Client: What surface of the target does the binder cover?

Consultant: The target is an ABM domain-containing protein from Chloroflexota. The 94-residue minibinder lays its strands across a helical stretch and a nearby strand, a surface mixing charged and hydrophobic side chains. The structures and binding changes I describe are all computed, not measured.

Client: Here is the target sequence: MYGTVAHFRVKPGHRDDLNTLIQEWNTERRPKIQGAVSGYLVNLDSDPQAMIMVGIFENKEVYQANADDPEQDAWFQRLMGHLEAEPEWHDGEFIAT

And the starting binder, our first parent sequence: MRPPSKEALAALSKFIKEKFGLTPVFLRAYYDENEKGEEIAKLKLLFLDEEGELFQFSFILNLESLKITGASTEPGKYEVSIDDAREAVGKVLN

The predicted pose of the binder on its target:
């Protein structure tokens, strides 16, 4: 399995808007993506502006195909509107332990 | 992000902004290997025009040679040649 662990710094007061945006992705985009396995959003206890998003796909090819989809680009543009800084993307292989 | 990819993204973003007057909104690197097994970075840049239309610029950076080996734009209204991209990136990776 392949995907990302991304660290977001959310603009003050935008947490609910970002949660809504991620729910829209899960209801509208995720069902169209062949090989999307699971997704998690972590609201960090240590910092109300810090969030971690985890996206898991069957393999790297599926992950890359989603990254190349123009509908995903439109979603990324909307995501960036809620962030104070560029996300920290940590792409890699997910190994179950 | 690896330092060569970060420097290349910044240089390409500046070049595209200055040449076309577009606003950058998303910059990212994805890592892979080419057919020779050489490490590459797939560089993705998203820009907006004044009307809010989204443009994707994509480049291939060979991480062993530090040279751009591929370039494409979608939609194709704005184009960046491999030679122009190499020149912009070469200023920061030399």
């Amino acid at each position: 399995m392949y995907g990302t662990v991304a660290h977001f710094r959310v603009k003050p007061g935008h947490r609910d808007d970002l949660n809504t945006l991620i729910q829209e992705w899960n209801t509208e985009r995720r069902p169209k993506i062949q090989g999307a396995v699971s997704g998690y959003l972590v609201n960090l206890d240590s910092d109300p502006q810090a969030m971690i998003m985890v996206g898991i796909f069957e393999n790297k090819e599926v992950y890359q195909a989603n990254a190349d989809d123009p509908e995903q680009d439109a979603w990324f543009q909307r995501l960036m509107g809620h962030l104070e800084a560029e996300p920290e993307w940590h792409d890699g292989e997910f190994i179950a332990t | 992000m690896r330092p060569p990819s970060k420097e290349a993204l910044a240089a390409l973003s500046k070049f595209i902004k200055e040449k076309f007057g577009l606003t950058p909104v998303f910059l990212r690197a994805y890592y892979d290997e080419n057919e020779k097994g050489e490490e590459i970075a797939k560089l993705k840049l998203l820009f907006l025009d004044e009307e809010g239309e989204l443009f994707q610029f994509s480049f291939i950076l060979n991480l062993e040679s530090l040279k751009i080996t591929g370039a494409s734009t979608e939609p194709g209204k704005y184009e960046v040649s491999i030679d122009d991209a190499r020149e912009a990136v070469g200023k920061v990776l030399n």

Binder Arg28 hydrogen-bonds to target Tyr63, lies against Trp89 and forms a salt bridge with Asp91. Binder Leu46 and Leu48 touch target Asp73 and Gln77, respectively. Is binding preserved, improved, or reduced following Arg28→Ile/Leu46→Phe/Leu48→Ala?

Consultant: Greatly reduced, by prediction, and no reliable complex emerges. Isoleucine cannot supply arginine's polar contacts, but the other mutations could contribute too.

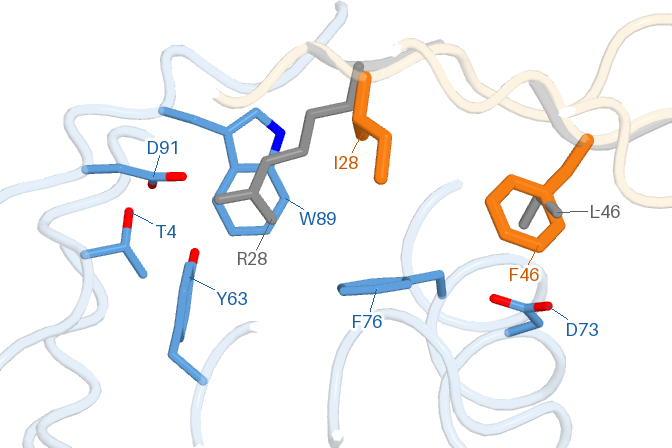
Arg28→Ile and Leu46→Phe overlaid on the parent's pose near target Tyr63, Asp73, Trp89 and Asp91, with old side chains gray, new ones orange and target residues blue. In every panel, a dashed line is a polar contact in that particular model; only those that persist from model to model count as bonds in the text.

Client: Is the Arg28→Met variant, changing only that partner of target Tyr63, Trp89 and Asp91, a stronger binder?

Consultant: No, it's predicted to be far weaker, with no dependable placement. Methionine is long and flexible but uncharged, which suggests that reach alone cannot replace arginine's salt bridge and hydrogen bond.

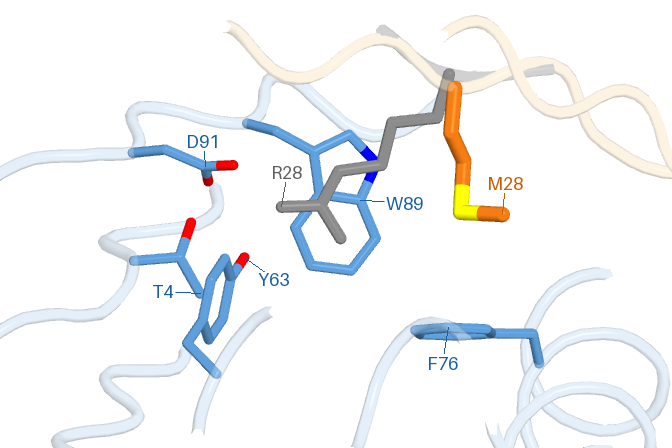
Arg28→Met overlaid on the parent's pose, with target Tyr63, Trp89 and Asp91.

Client: Binder Tyr31 makes a backbone hydrogen bond to target Lys60, and binder Asp32 a salt bridge to it. Should Tyr31→Arg/Asp32→Gln/Leu46→Ala, which also shortens the leucine on target Asp73, go into the affinity-maturation round?

Consultant: No; it seems to undermine predicted binding badly, leaving the docking uncertain. Removing an acid and adding a base beside the target's lysine is plausibly unfavorable, though no mutation is isolated here.

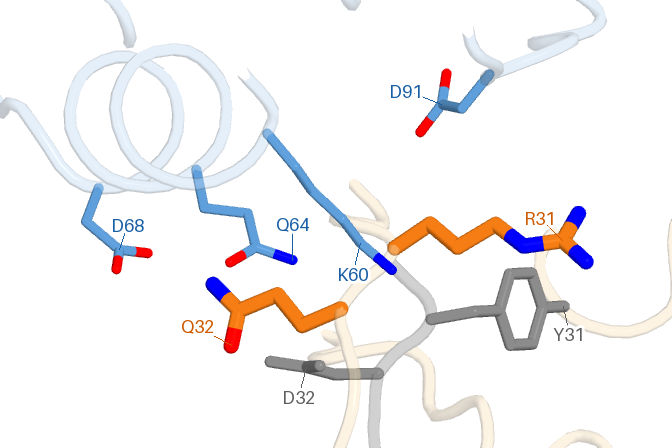
Asp32→Gln and Tyr31→Arg, with target Lys60, Gln64, Asp68 and Asp91.

Client: What happens to binding following Arg28→Tyr, again replacing the arginine that meets target Tyr63, Trp89 and Asp91?

Consultant: It falls sharply in the prediction, with no trustworthy arrangement. Tyrosine can donate a hydrogen bond but, like isoleucine and methionine, offers target Asp91 no positive charge. That shared lack is the likeliest explanation.

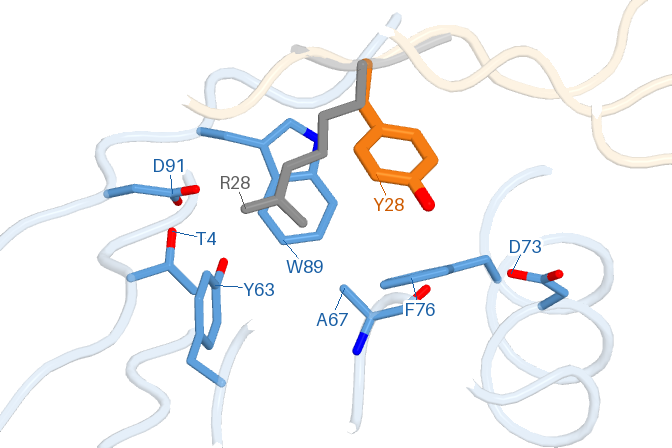
Arg28→Tyr overlaid on the parent's pose, with target Tyr63, Trp89 and Asp91.

Client: Binder Phe26 rests on target Phe76, Met80 and Trp89. Binder Leu46 contacts target Asp73, which binder Gln56 only grazes. Is Phe26→Asn/Leu46→Phe/Gln56→Met a stronger binder?

Consultant: No, it's expected to be weaker, and its position on the target is unresolved. Small, polar asparagine seems a poor match for that hydrophobic patch, but the blame may be shared.

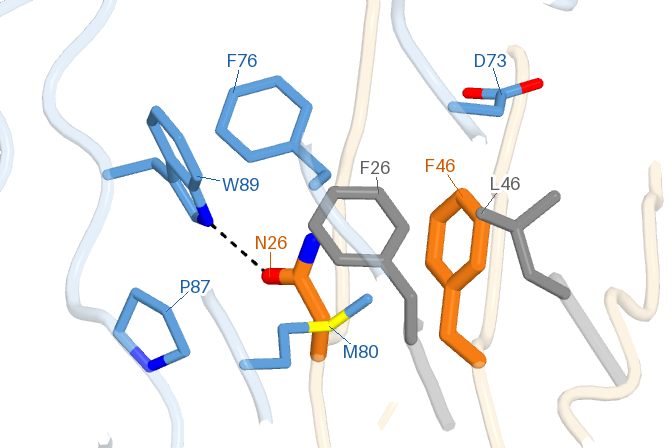
Phe26→Asn and Leu46→Phe, with target Asp73, Phe76, Met80 and Trp89.

Client: Binder Leu54 sits against target Asp73 and Gln77. Should Leu54→Val go into the maturation round?

Consultant: No; it seems to cost a great deal of predicted binding, and no convincing complex forms. Valine is also hydrophobic and suits strands, but it is shorter, so leucine's reach to the target helix probably matters.

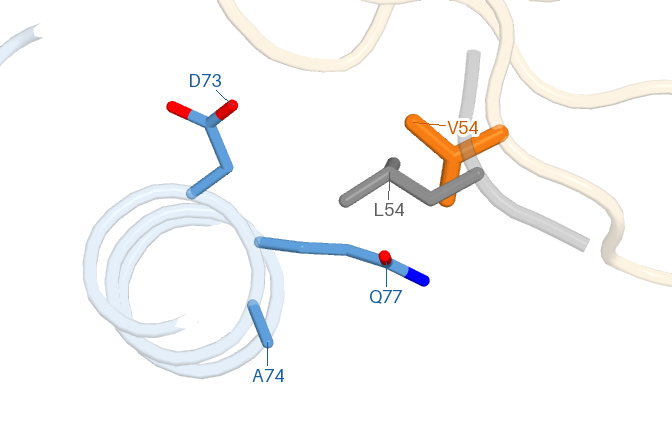
Leu54→Val, with target Asp73, Ala74 and Gln77.

Client: Binder Val25 skims target Gln77 and Met80, binder Tyr30 covers target Tyr63, Gln64 and Ala67, and binder Leu48 meets target Gln77. Is binding preserved, improved, or reduced following Val25→Ile/Tyr30→Thr/Leu48→Ala?

Consultant: Heavily reduced, in the prediction, without a credible docking. Threonine and alanine both take away packing surface, a plausible cause, although I can't separate the mutations.

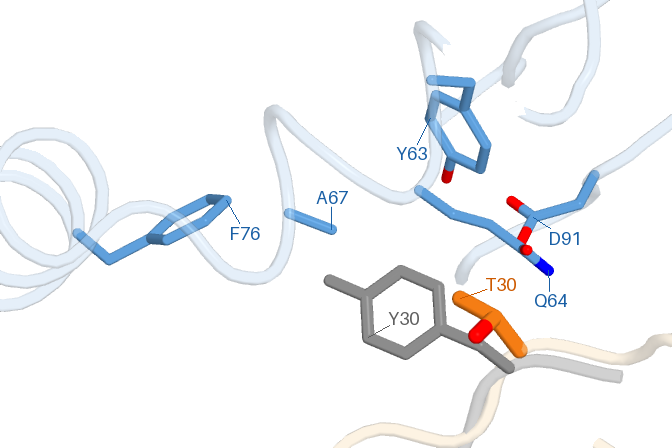
Tyr30→Thr, with target Tyr63, Gln64 and Ala67.

Client: Is Leu27→Arg/Tyr30→Phe/Ala88→Val a stronger binder? Binder Leu27 brushes target Glu86, Tyr30 has the contacts just mentioned, and Ala88, in the binder's second helix, has no lasting target contact.

Consultant: No, it's predicted to bind about as well, so the parent sequence stays. Arg27 lies along target Glu86 and forms a salt bridge, and binder Val25 settles against target Gln77. Phe30 keeps tyrosine's packing partners, suggesting that the ring matters more than the hydroxyl, though gains and losses could be cancelling.

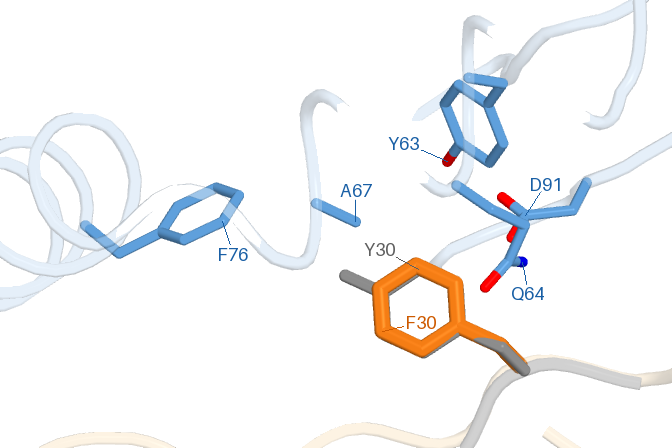
Tyr30→Phe, with target Tyr63, Gln64 and Ala67.

Client: Should Ala88→Val alone, at that position without a target contact, go into the round?

Consultant: Optional; predicted binding seems unaffected. Valine doesn't engage the target either, which probably explains it. The parent sequence keeps alanine.

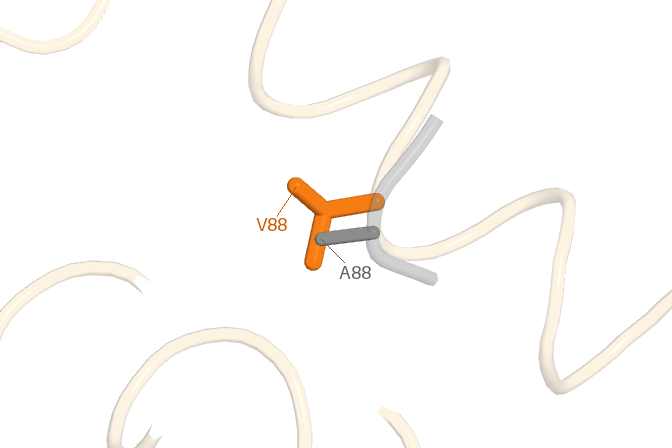
Ala88→Val, with no target residue close enough to draw.

Client: How does binding respond to Leu27→Arg/Glu39→Asp/Glu74→His? Of those binder residues, only Leu27 reaches the target, lightly, at Glu86.

Consultant: It improves in the prediction, and this becomes the parent sequence. Arg27 again packs and pairs its charge with target Glu86, while binder Gln56 gains a hydrogen bond to target Asp73. Asp39 and His74 make no stable target contact. The salt bridge is an appealing explanation, but it also appears in the earlier, neutral Arg27 variant, so it can't take sole credit.

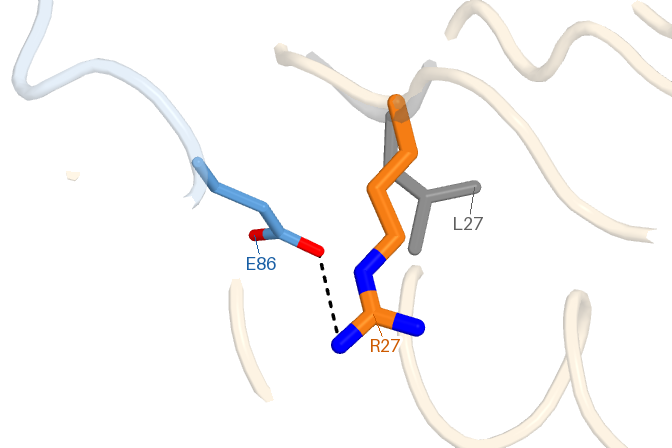
Leu27→Arg, with target Glu86.

Client: Is Arg27→Lys/Arg28→Glu/Lys44→Phe stronger than this parent? The binder's Arg27 pairs with target Glu86, and its Arg28 meets target Tyr63, Trp89 and Asp91. Its Lys44 hydrogen-bonds to the backbone of target Ala67 and forms a salt bridge with Asp73.

Consultant: No, it's computed to be much weaker, with no reliable bound structure. Glu28 would put a negative charge beside target Asp91, and Phe44 can make neither of lysine's polar contacts. Either could be damaging, so the milder Lys27 can't be judged.

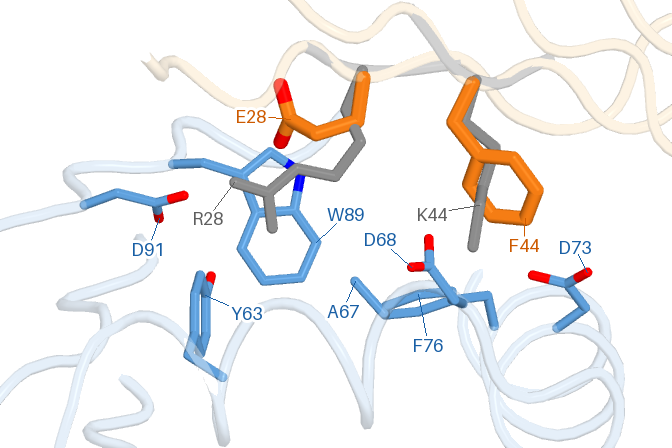
Arg28→Glu and Lys44→Phe overlaid on the parent's pose, with target Tyr63, Ala67, Asp73 and Asp91.

Client: Should Val25→Ala/Leu46→Ala/Leu48→Ile go into the round? Binder Val25 just reaches target Met80, while the leucines rest on target Asp73 and Gln77.

Consultant: No; it seems to weaken predicted binding. Ala46 loses its hold on the target, Ile48 only grazes target Gln77, and Ala25 skims Gln77 and Met80. Binder Phe26 leaves target Trp89 and, along with binder Gln56, packs against target Asp73. I infer that the leucines fill this space better, though neither is changed alone.

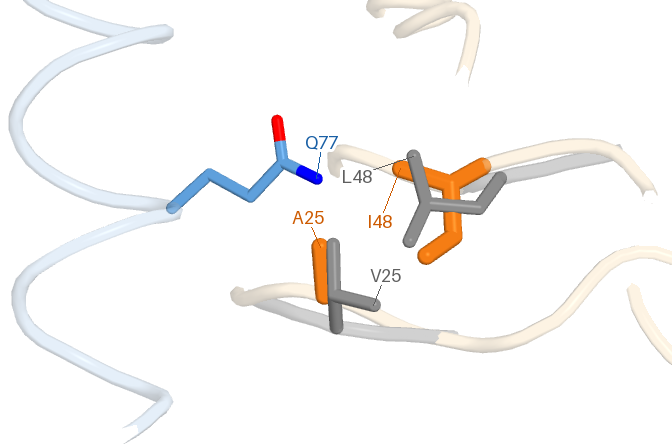
Leu48→Ile and Val25→Ala, with target Gln77.

Client: Binder Gln56 hydrogen-bonds to target Asp73 in the parent sequence. Is binding preserved, improved, or reduced following Gln56→Arg?

Consultant: Improved, by prediction, and the mutation is carried forward. Arg56 forms a salt bridge with target Asp73, hydrogen-bonds to the backbone of Asp68 and packs against both. As the only mutation, it earns the credit, probably because a longer, positive side chain suits this acidic stretch.

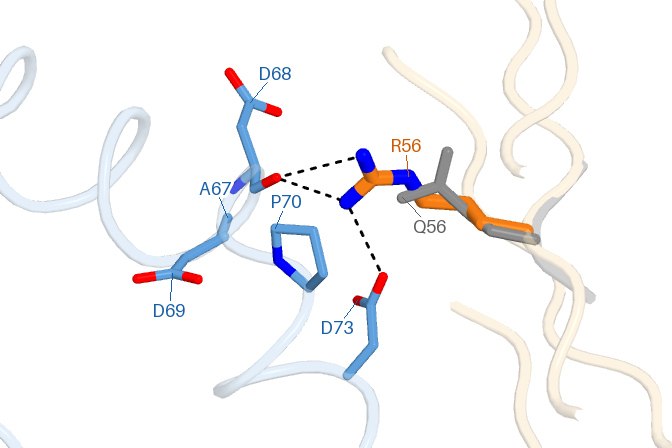
Gln56→Arg, with target Asp68, Asp69, Pro70 and Asp73.

Client: Is the Pro4→Ser/Thr73→Val/Ser81→Asp variant a stronger binder? These lie in the binder's first helix, fourth strand and a loop, none in steady touch with the target.

Consultant: Yes, it's predicted to be stronger, and all three join the parent sequence. The new residues don't engage the target either, so contacts don't explain the gain. An effect on the binder's own fold is possible, but speculative.

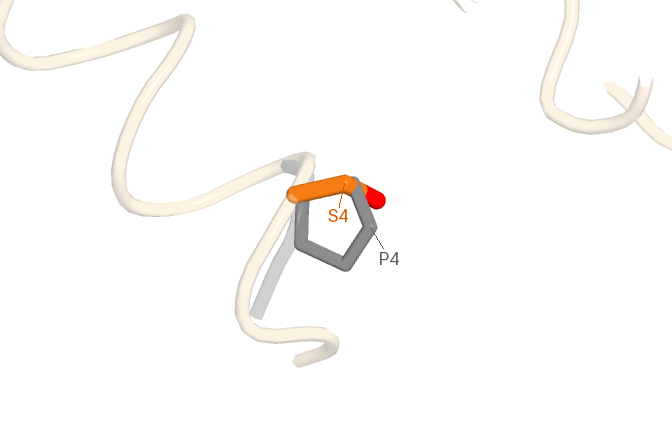
Pro4→Ser, with no target residue close enough to draw.

Client: Should Val25→Met/Phe26→Ile/Lys44→Met go into the round? Binder Val25 brushes target Gln77 and Met80, binder Phe26 covers target Phe76, Met80 and Trp89, and binder Lys44 holds target Ala67 and Asp73.

Consultant: No; it seems to undermine predicted binding severely. Met25 packs against target Gln77 and Met80, but Ile26 misses target Trp89, and Met44 merely grazes target Asp73 and Phe76. The binder also loses Asp32's salt bridge to target Lys60, Arg56's hydrogen bond to target Asp68 and Arg27's packing on target Glu86. New contacts elsewhere, including backbone hydrogen bonds to target Glu86 and Gln77, apparently don't compensate.

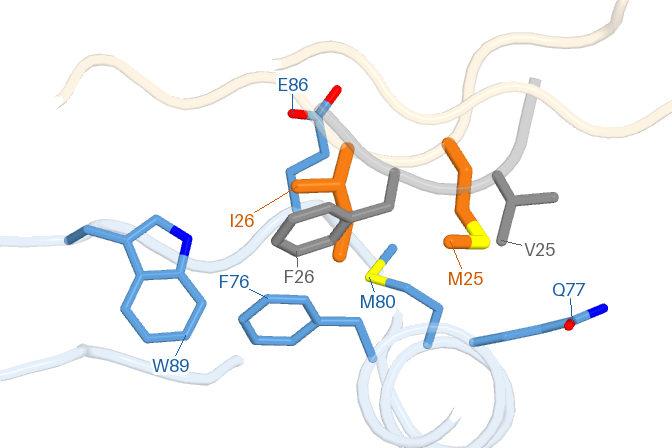
Phe26→Ile and Val25→Met, with target Phe76, Gln77, Met80 and Trp89.

Client: What becomes of binding following Lys44→Ile alone, replacing the partner of the target's Ala67 backbone and Asp73?

Consultant: It is greatly reduced in the prediction, with no dependable docking. Like phenylalanine and methionine, isoleucine lacks lysine's charged amino group, so that salt bridge and hydrogen bond are probably important.

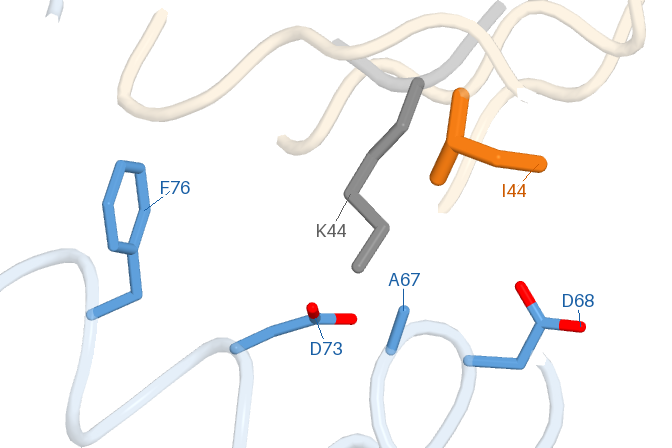
Lys44→Ile, with target Ala67, Asp68, Asp73 and Phe76.

Client: Which design comes out best overall?

Consultant: The one carrying Pro4→Ser/Leu27→Arg/Glu39→Asp/Gln56→Arg/Thr73→Val/Glu74→His/Ser81→Asp. It is predicted to bind far better than the start, with a confidently modelled interface.

Its sequence is: MRPSSKEALAALSKFIKEKFGLTPVFRRAYYDENEKGEDIAKLKLLFLDEEGELFRFSFILNLESLKITGASVHPGKYEVDIDDAREAVGKVLN

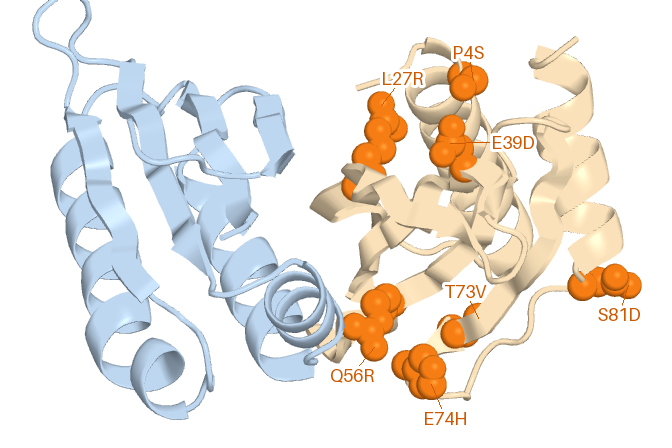
The final complex, with the target pale blue, the binder pale orange and side chains that differ from the start as orange spheres.

Client: So what does this target want from a binder?

Consultant: The predictions favor positive side chains facing its acids. The best evidence is for binder Arg28 at target Asp91, and binder Lys44 and Arg56 at target Asp73; all three also hydrogen-bond to neighboring target residues. Binder Arg27 at target Glu86 and binder Asp32 at target Lys60 fit the same charge matching, though neither is tested alone.

Around those pairs, the predictions favor close packing: binder Phe26 on target Phe76, Met80 and Trp89, an aromatic ring at binder position 30 over target Tyr63, Gln64 and Ala67, and binder leucines 46, 48 and 54 along target Asp73 and Gln77. Of these, only Leu54 is changed by itself. They argue against removing the positive charge at binder position 28 or 44, shortening Leu54 and, less certainly, trimming the other packing residues or putting a base in place of an acid near target Lys60.